A minibinder and its variants against a bacterial GNAT acetyltransferase

The starting design is a 92-residue minibinder that lays its beta strands across a helix and neighbouring loops of its target, a bacterial acetyltransferase of the GNAT family. All structures and binding outcomes here are computed, and none comes from an experiment.

Target sequence: MSYKTVLETPRLVLRPFSLADAAAVAGLAGDALIADTTLNIPHPYLPEMAEKWISGHAEKLATDTEQHFAITEKGSGTLLGACGLIFCFPHQRSELGYWIGKPYWNKGYATETLKALVDYAFLDLNLHRLYAYYFKRNPASGRVMVKAGLKHEGSFPKHLLKNGVFEDVEYCGLLRNDYLLSK

Starting design: GDSEALLKKISPQQLEIIKKTAAENGYDLDDAVPVAVKRFRSRGRRTRLFIWKPKKKNVLLVFLLRADDDSDDDSDDGDFSLVALYPVYDPN

A model of the two together, with the target as the first chain:
């Protein structure tokens, strides 16, 4: 099995991060609103934290545990956000995740990204099941997941600890067979 | 120096894949040196990270290769296939 490291959509190129992205990652992900609504993004988010995160991506892929993409605008190459997969190959499933920088919200980029990840995971990686979660207080993320074809599957009160607060979490999922029937 | 020692840790078949992959992606490894070789085993197969540094670009090229078979030894014998090319550092 081989991984695709570049995915293309009509407006986007999903590519590996490089260290030149680190300042842009820190600026976009360091926005308090993005950091507040994602589990693993610290605040403040310094460029050296982004460099460390990026430097780990090749090994995560080599161990079949995670794959990360920079979301970029086709043509300009502008960094818009990040997305990725967290694999569990023994169970043929993956978690999906993404964030879009605040200046680029409400332009359909999140939905376009998540659709590309769904296609990749089912068609190229032959996974059985995909799922994603969002904090209940961030319902826009849930709408993106539904638009990308995921279905709401459950609500988990006080499920994740973030900055001393237990967050209510919503889960969405999609099975390969349902994805294939929708084609 | 150390680059010559690292080249000896790369099988001829692995090097052929690395050079072909680099050329297909617009990199000339004649102007690059190996800087690391890392050995893993993942999903039951020998997995290799080969890290190269082009002389004139501020990028590290990571070639991820995996053995076609599930041999129990840690050798570089047999055929490996490309899993990914992953640039880590960007040219300034």
């Amino acid at each position: 099995m081989s991984y695709k490291t570049v995915l293309e959509t009509p407006r986007l190129v999903l590519r590996p991060f490089s260290l030149a992205d680190a300042a842009a990652v820190a600026g976009l992900a360091g926005d308090a609103l993005i950091a507040d609504t994602t589990l693993n993004i610290p605040h403040p988010y310094l460029p050296e934290m982004a460099e460390k995160w990026i430097s780990g991506h090749a090994e995560k892929l080599a161990t079949d545990t995670e794959q990360h993409f920079a979301i970029t605008e086709k043509g300009s190459g502008t960094l818009l956000g990040a997305c990725g997969l967290i694999f569990c190959f023994p169970h043929q499933r993956s978690e999906l995740g993404y964030w879009i920088g605040k200046p680029y919200w409400n332009k359909g980029y999140a939905t376009e990204t998540l659709k590309a990840l769904v296609d990749y995971a089912f068609l190229d990686l032959n996974l059985h099941r995909l799922y994603a979660y969002y904090f209940k207080r961030n319902p826009a993320s849930g709408r993106v997941m539904v638009k990308a074809g995921l279905k709401h599957e459950g609500s988990f009160p006080k499920h994740l600890l973030k900055n001393g607060v237990f967050e209510d979490v919503e889960y969405c999922g999609l099975l390969r067979n349902d994805y294939l029937l929708s084609k | 120096g150390d680059s010559e020692a690292l080249l000896k840790k790369i099988s001829p078949q692995q090097l052929e894949i690395i050079k072909k992959t680099a050329a297909e992606n617009g990199y000339d490894l004649d102007d690059a040196v190996p800087v690391a070789v890392k050995r893993f085993r993942s999903r039951g197969r020998r997995t290799r990270l080969f890290i190269w540094k082009p002389k004139k670009k501020n990028v590290l090229l990571v070639f991820l290769l995996r053995a076609d078979d599930d041999s129990d030894d840690d050798s570089d014998d047999g055929d490996f296939s490309l899993v990914a090319l992953y640039p880590v550092y960007d040219p300034n």

Binder residues F40, L49, V62 and L64 cover the target helix from A58 to A62, while S42, R43 and R66 gather at its end, around target T63 and D64. On the binder's fourth strand, V83 pairs its backbone with target Y3, and Y86 meets target P16, H57 and A58. This design is the first lead.

Trial 1. Is S42A, on the binder's first strand, tolerated without loss of affinity?

Prediction: Yes, with affinity about unchanged, so the starting design stays the lead. Serine hydrogen bonds to target D64 and the backbone of T63. Alanine gives up those bonds but still rests against T63, which suggests that they add little.

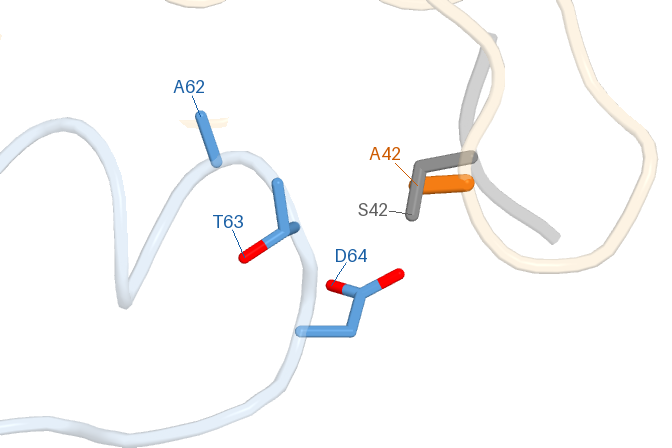
S42A beside target A62, T63 and D64, with the old side chain in gray, the new one in orange and target residues in blue. These views use one predicted model apiece and draw its polar contacts as dashes; the discussion ignores those that don't recur across predictions.

Trial 2. Is L64I, on the third strand, deleterious to binding?

Prediction: No, it is highly advantageous, and the variant becomes the current lead. Both side chains sit against target L61 and A62, while binder L49 gains contact with target E59, and binder Y86 with target L61. Isoleucine branches next to the backbone and favors strands, so it may seat the sheet better on the helix.

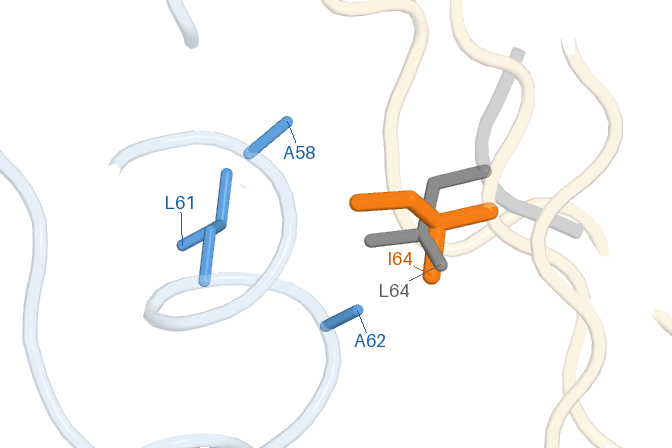
L64I with target A58, L61 and A62.

Trial 3. Does the Y86Q variant, altered on the fourth strand, outperform the current lead?

Prediction: No, it underperforms and is set aside. Tyrosine reaches target P16, H57, A58 and L61, whereas glutamine keeps only P16 and L61. Binder F40 and L49 also shift their contacts along the helix. Reduced packing may contribute to the loss in this lead.

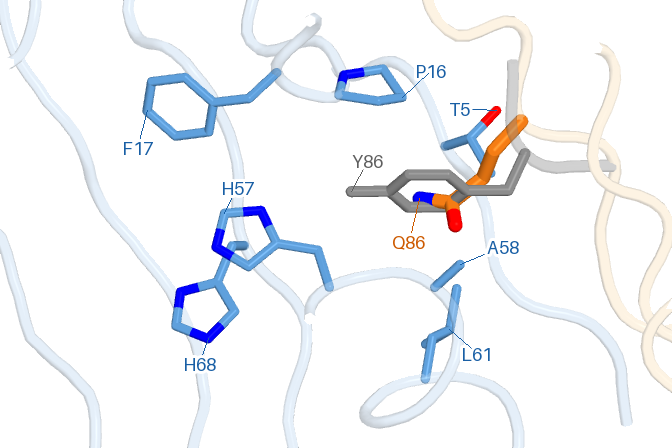
Y86Q among target residues including P16, H57, A58 and L61.

Trial 4. Is the I64W variant a poorer binder than the current lead?

Prediction: Yes, a far poorer one, and isoleucine stays. Isoleucine fits against target L61 and A62, but the tryptophan variant cannot be placed reliably on the target. Its large ring system probably needs more room than there is between sheet and helix.

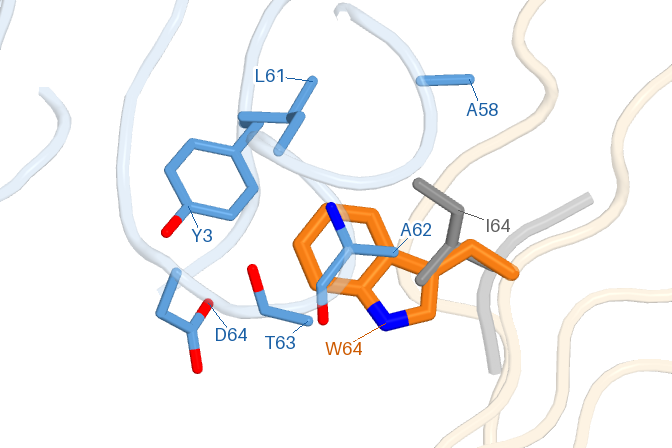
I64W with target Y3, A58 and L61 through D64.

Trial 5. In terms of binding, is Y86V an improvement or a regression?

Prediction: A regression, so the lead keeps tyrosine. Valine still touches target P16 but no longer reaches H57, A58 or L61. Although it generally suits a strand, that preference does not appear to be enough at this position.

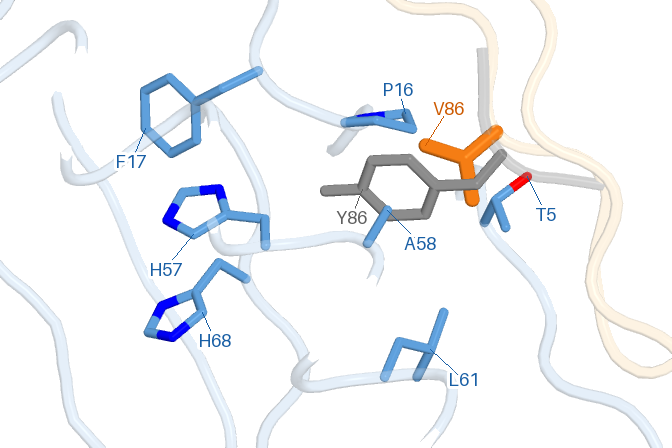
Y86V near target P16, H57, A58 and L61.

Trial 6. Should I prioritize D90L, in the loop after the fourth strand, when choosing binders to make?

Prediction: Yes, binding rises, and D90L joins L64I in the current lead. The aspartate it replaces has no lasting target contact, and leucine only grazes target L19, while binder Y89 loses its packing against target S18. A nonpolar side chain may suit the surroundings of L19 better than a charge, though so light a contact explains little.

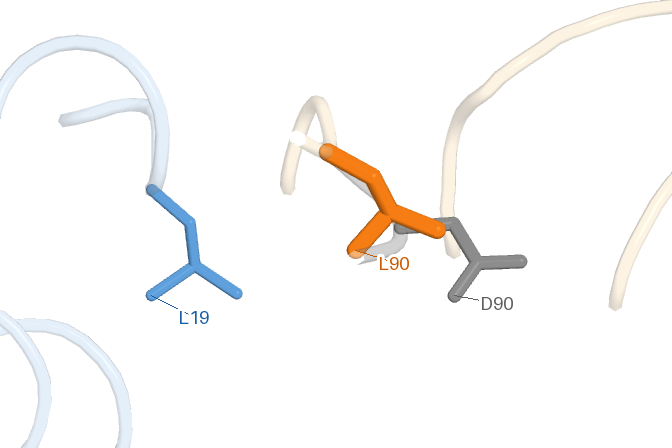
D90L beside target L19.

Trial 7. Is S42G tolerated without loss of affinity?

Prediction: No, affinity is lost, and serine stays. Glycine gives up both the hydrogen bonds and the packing on target T63, merely brushing A62 and D64. Contacts from binder F40, T47 and L49 rearrange along the helix. Since alanine is tolerated, the cost probably comes from lost packing or a more flexible strand.

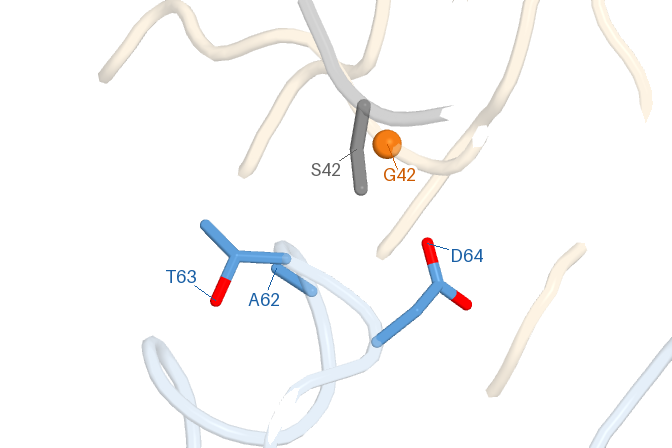
S42G with target A62, T63 and D64.

Trial 8. Is Y86S deleterious to binding?

Prediction: No, it is about neutral, and the lead is unchanged. Serine keeps target P16 but loses H57, A58 and L61, so lost tyrosine contacts alone cannot explain the glutamine and valine results. New helix contacts from binder F40, T47 and L49 may compensate, although V62 and P87 lose contacts. The lead also now carries D90L, leaving the cause uncertain.

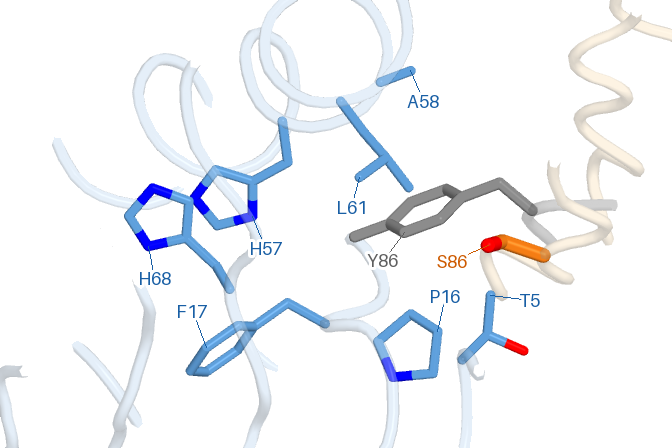
Y86S among target residues including P16, H57, A58 and L61.

Trial 9. Does the L85F variant, altered on the fourth strand, outperform the current lead?

Prediction: Yes, it does, and L85F is carried forward with L64I and D90L. Leucine hardly reaches target T5, whereas phenylalanine forms a backbone hydrogen bond to it. Binder F40, L49 and V88 gain packing against target E59, A58 and S18 respectively, while binder R66 and Y86 lose some helix contacts. The benefit may come from a repositioned strand, since the ring has no evident target partner.

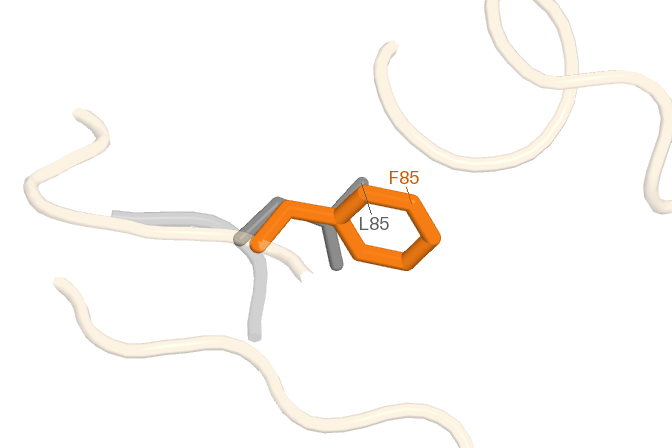
L85F, with no target residue close enough to be drawn.

Trial 10. Is the P87N variant, also on the fourth strand, a poorer binder than the current lead?

Prediction: No, an equivalent one, and proline stays. Either residue only skims target S18. Elsewhere, binder L49 gains contact with target A62 as binder V62 loses target A58. This side chain seems to contribute little to the interface.

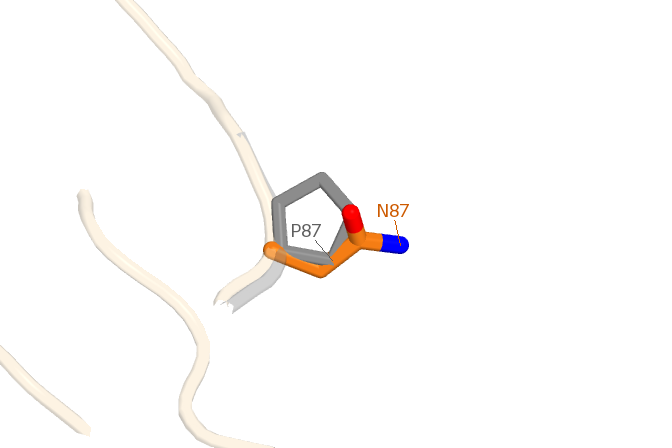
P87N, with no target residue near enough to appear.

Trial 11. Is I64V an improvement or a regression in binding?

Prediction: Neither; it performs on par, and isoleucine is retained. Valine holds target A62 but loses L61, and binder Y86 gains a hydrogen bond to the backbone of target A58. Valine branches at the same point as isoleucine, supporting the idea that a compact, beta-branched shape matters more than reaching L61.

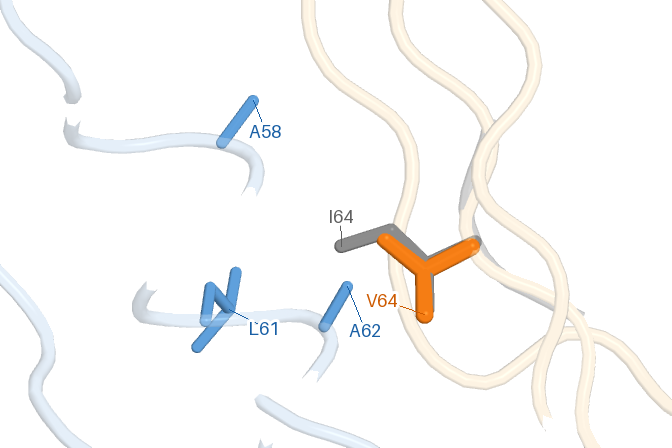
I64V with target A58, L61 and A62.

Trial 12. Should I prioritize V83I, on the fourth strand?

Prediction: There is no particular reason to, as binding is about unchanged, and valine stays. Isoleucine preserves the backbone pairing and packing with target Y3 and also touches S2. Binder T47 and R66 gain contacts with target A62, to no clear benefit. The shared backbone pairing may be what counts here.

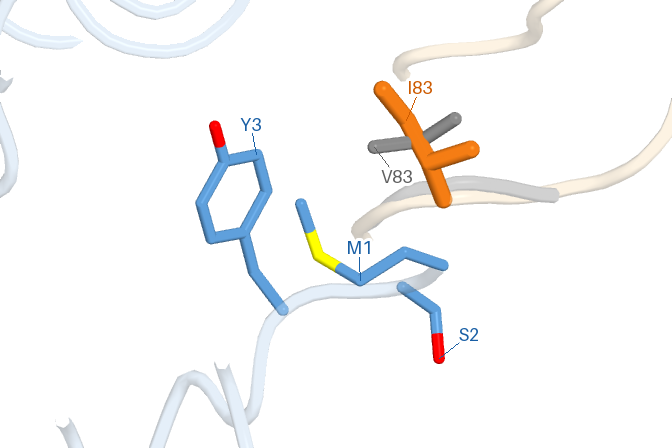
V83I beside target M1, S2 and Y3.

Trial 13. Is Y89I, at the end of the binder's fourth strand, tolerated without loss of affinity?

Prediction: Yes, with affinity unchanged, though it is not adopted. The backbone hydrogen bonds to target S18, L19 and A20 persist, as does packing on S18. Isoleucine adds contact with A20, while binder L90 slips off target L19. The position appears to work mainly through its backbone.

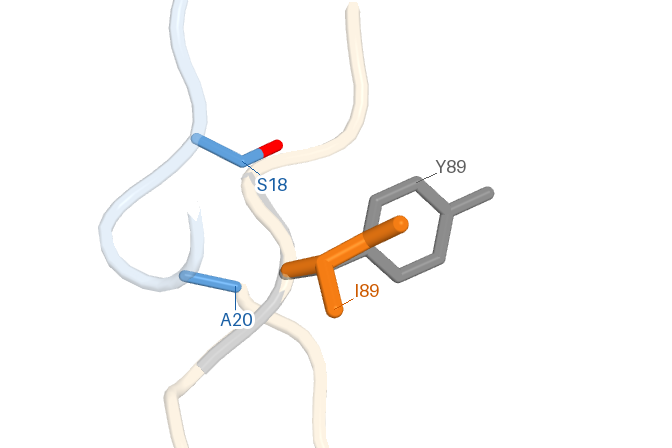
Y89I with target S18 and A20.

Trial 14. Is the loop mutation L90Y deleterious to binding?

Prediction: No, it is neutral, and leucine remains. Tyrosine lies against target L19 just as leucine does. Binder Y86 gains contacts with target A58, and binder Y89 loses packing on target S18. An aromatic ring and an aliphatic chain seem to offer L19 similarly useful nonpolar surface.

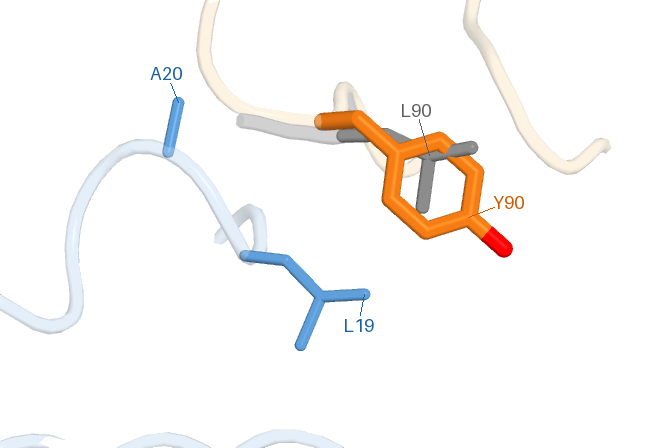
L90Y with target L19 and A20.

Trial 15. Does the I64K variant outperform the current lead?

Prediction: No, it underperforms by a wide margin and is dropped. No dependable binding arrangement emerges, so its contacts are unknown. Lysine would put a long, charged chain where isoleucine meets the nonpolar target residues L61 and A62, and burying that charge is probably costly.

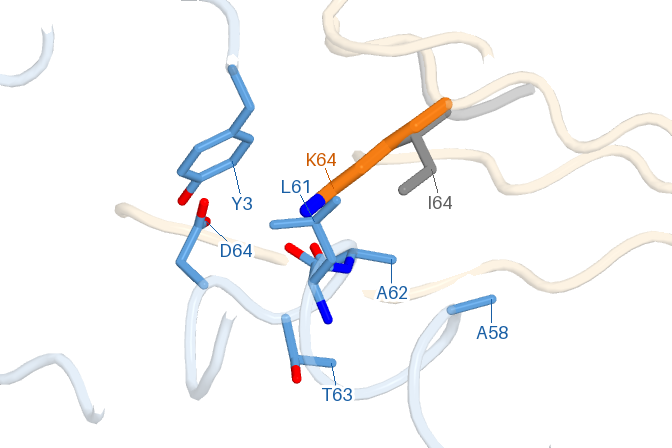
I64K laid onto the earlier design's pose, with target Y3, A58 and L61 through D64.

Trial 16. Is the Y89K variant a poorer binder than the current lead?

Prediction: No, an equivalent one, and the lead stands. Lysine loses tyrosine's packing on target S18, and binder L90 and P91 lose contact with target L19 and A20. The backbone hydrogen bonds to that stretch survive, which may be why the mutation matters so little.

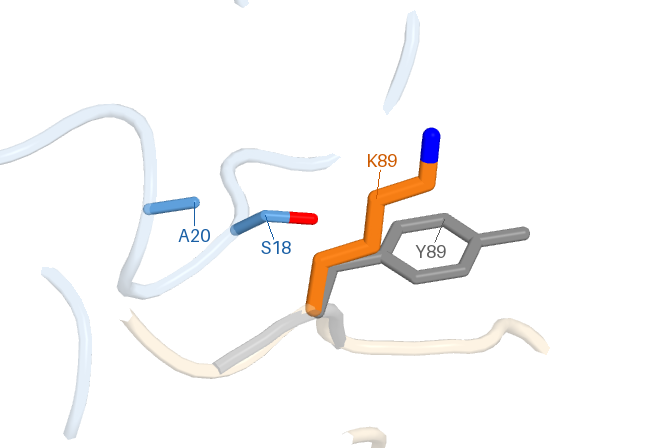
Y89K beside target S18 and A20.

Trial 17. In terms of binding, is Y89R an improvement or a regression?

Prediction: Neither; it is on par, and tyrosine stays. Arginine trades packing on target S18 for A20 and brings its positive charge near that of target R15, while binder L90 and P91 lose contacts. The backbone hydrogen bonds again hold, and any repulsion appears small, perhaps because water screens it.

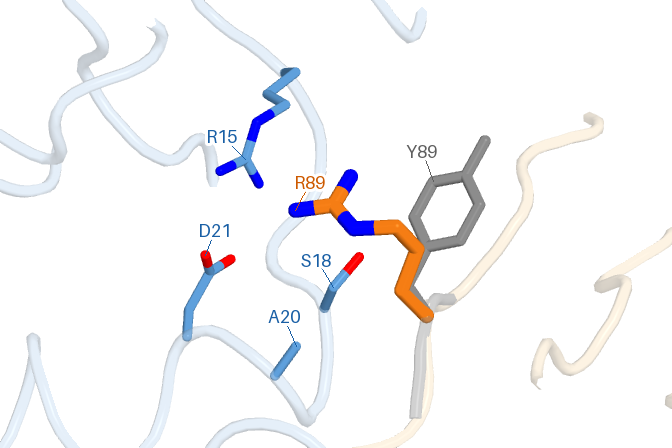
Y89R with target R15, S18, A20 and D21.

The best design overall carries L64I, L85F and D90L. It is predicted to bind far better than the start, and its interface is modelled with confidence.

Final design: GDSEALLKKISPQQLEIIKKTAAENGYDLDDAVPVAVKRFRSRGRRTRLFIWKPKKKNVLLVFILRADDDSDDDSDDGDFSLVAFYPVYLPN

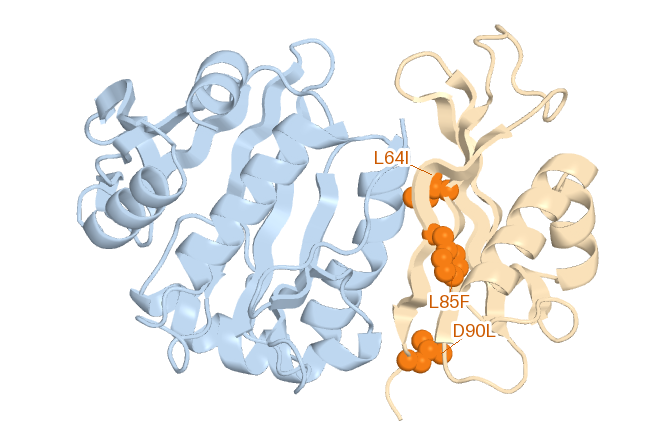
The final complex, with the target in pale blue, the binder in pale orange and the side chains that differ from the start as orange spheres.

The predictions favor a nonpolar sheet face over the target helix from A58 to T63, supplied by binder F40, L49, V62 and I64. Position 64 is the most sensitive of those tried and calls for isoleucine or valine. Around this patch, binder K38 and R66 form modelled salt bridges with target E59 and D64, though no trial tests them. At binder position 42, serine or alanine suffices to meet target T63.

Along the fourth strand, the predictions favor keeping the backbone hydrogen bonds from binder positions 83, 85 and 89 to target Y3, T5 and S18 through A20. Position 83 accepts valine or isoleucine, 85 prefers phenylalanine to leucine, and 89 takes aromatic, aliphatic or positively charged side chains. Binder position 90 is best given leucine or tyrosine beside target L19.

The binder residues to avoid, for predicted affinity, are above all tryptophan, lysine and leucine at 64, followed by glycine at 42 and aspartate at 90. At 86, glutamine and valine fall behind tyrosine while serine keeps pace, so substitutions there are best judged one by one.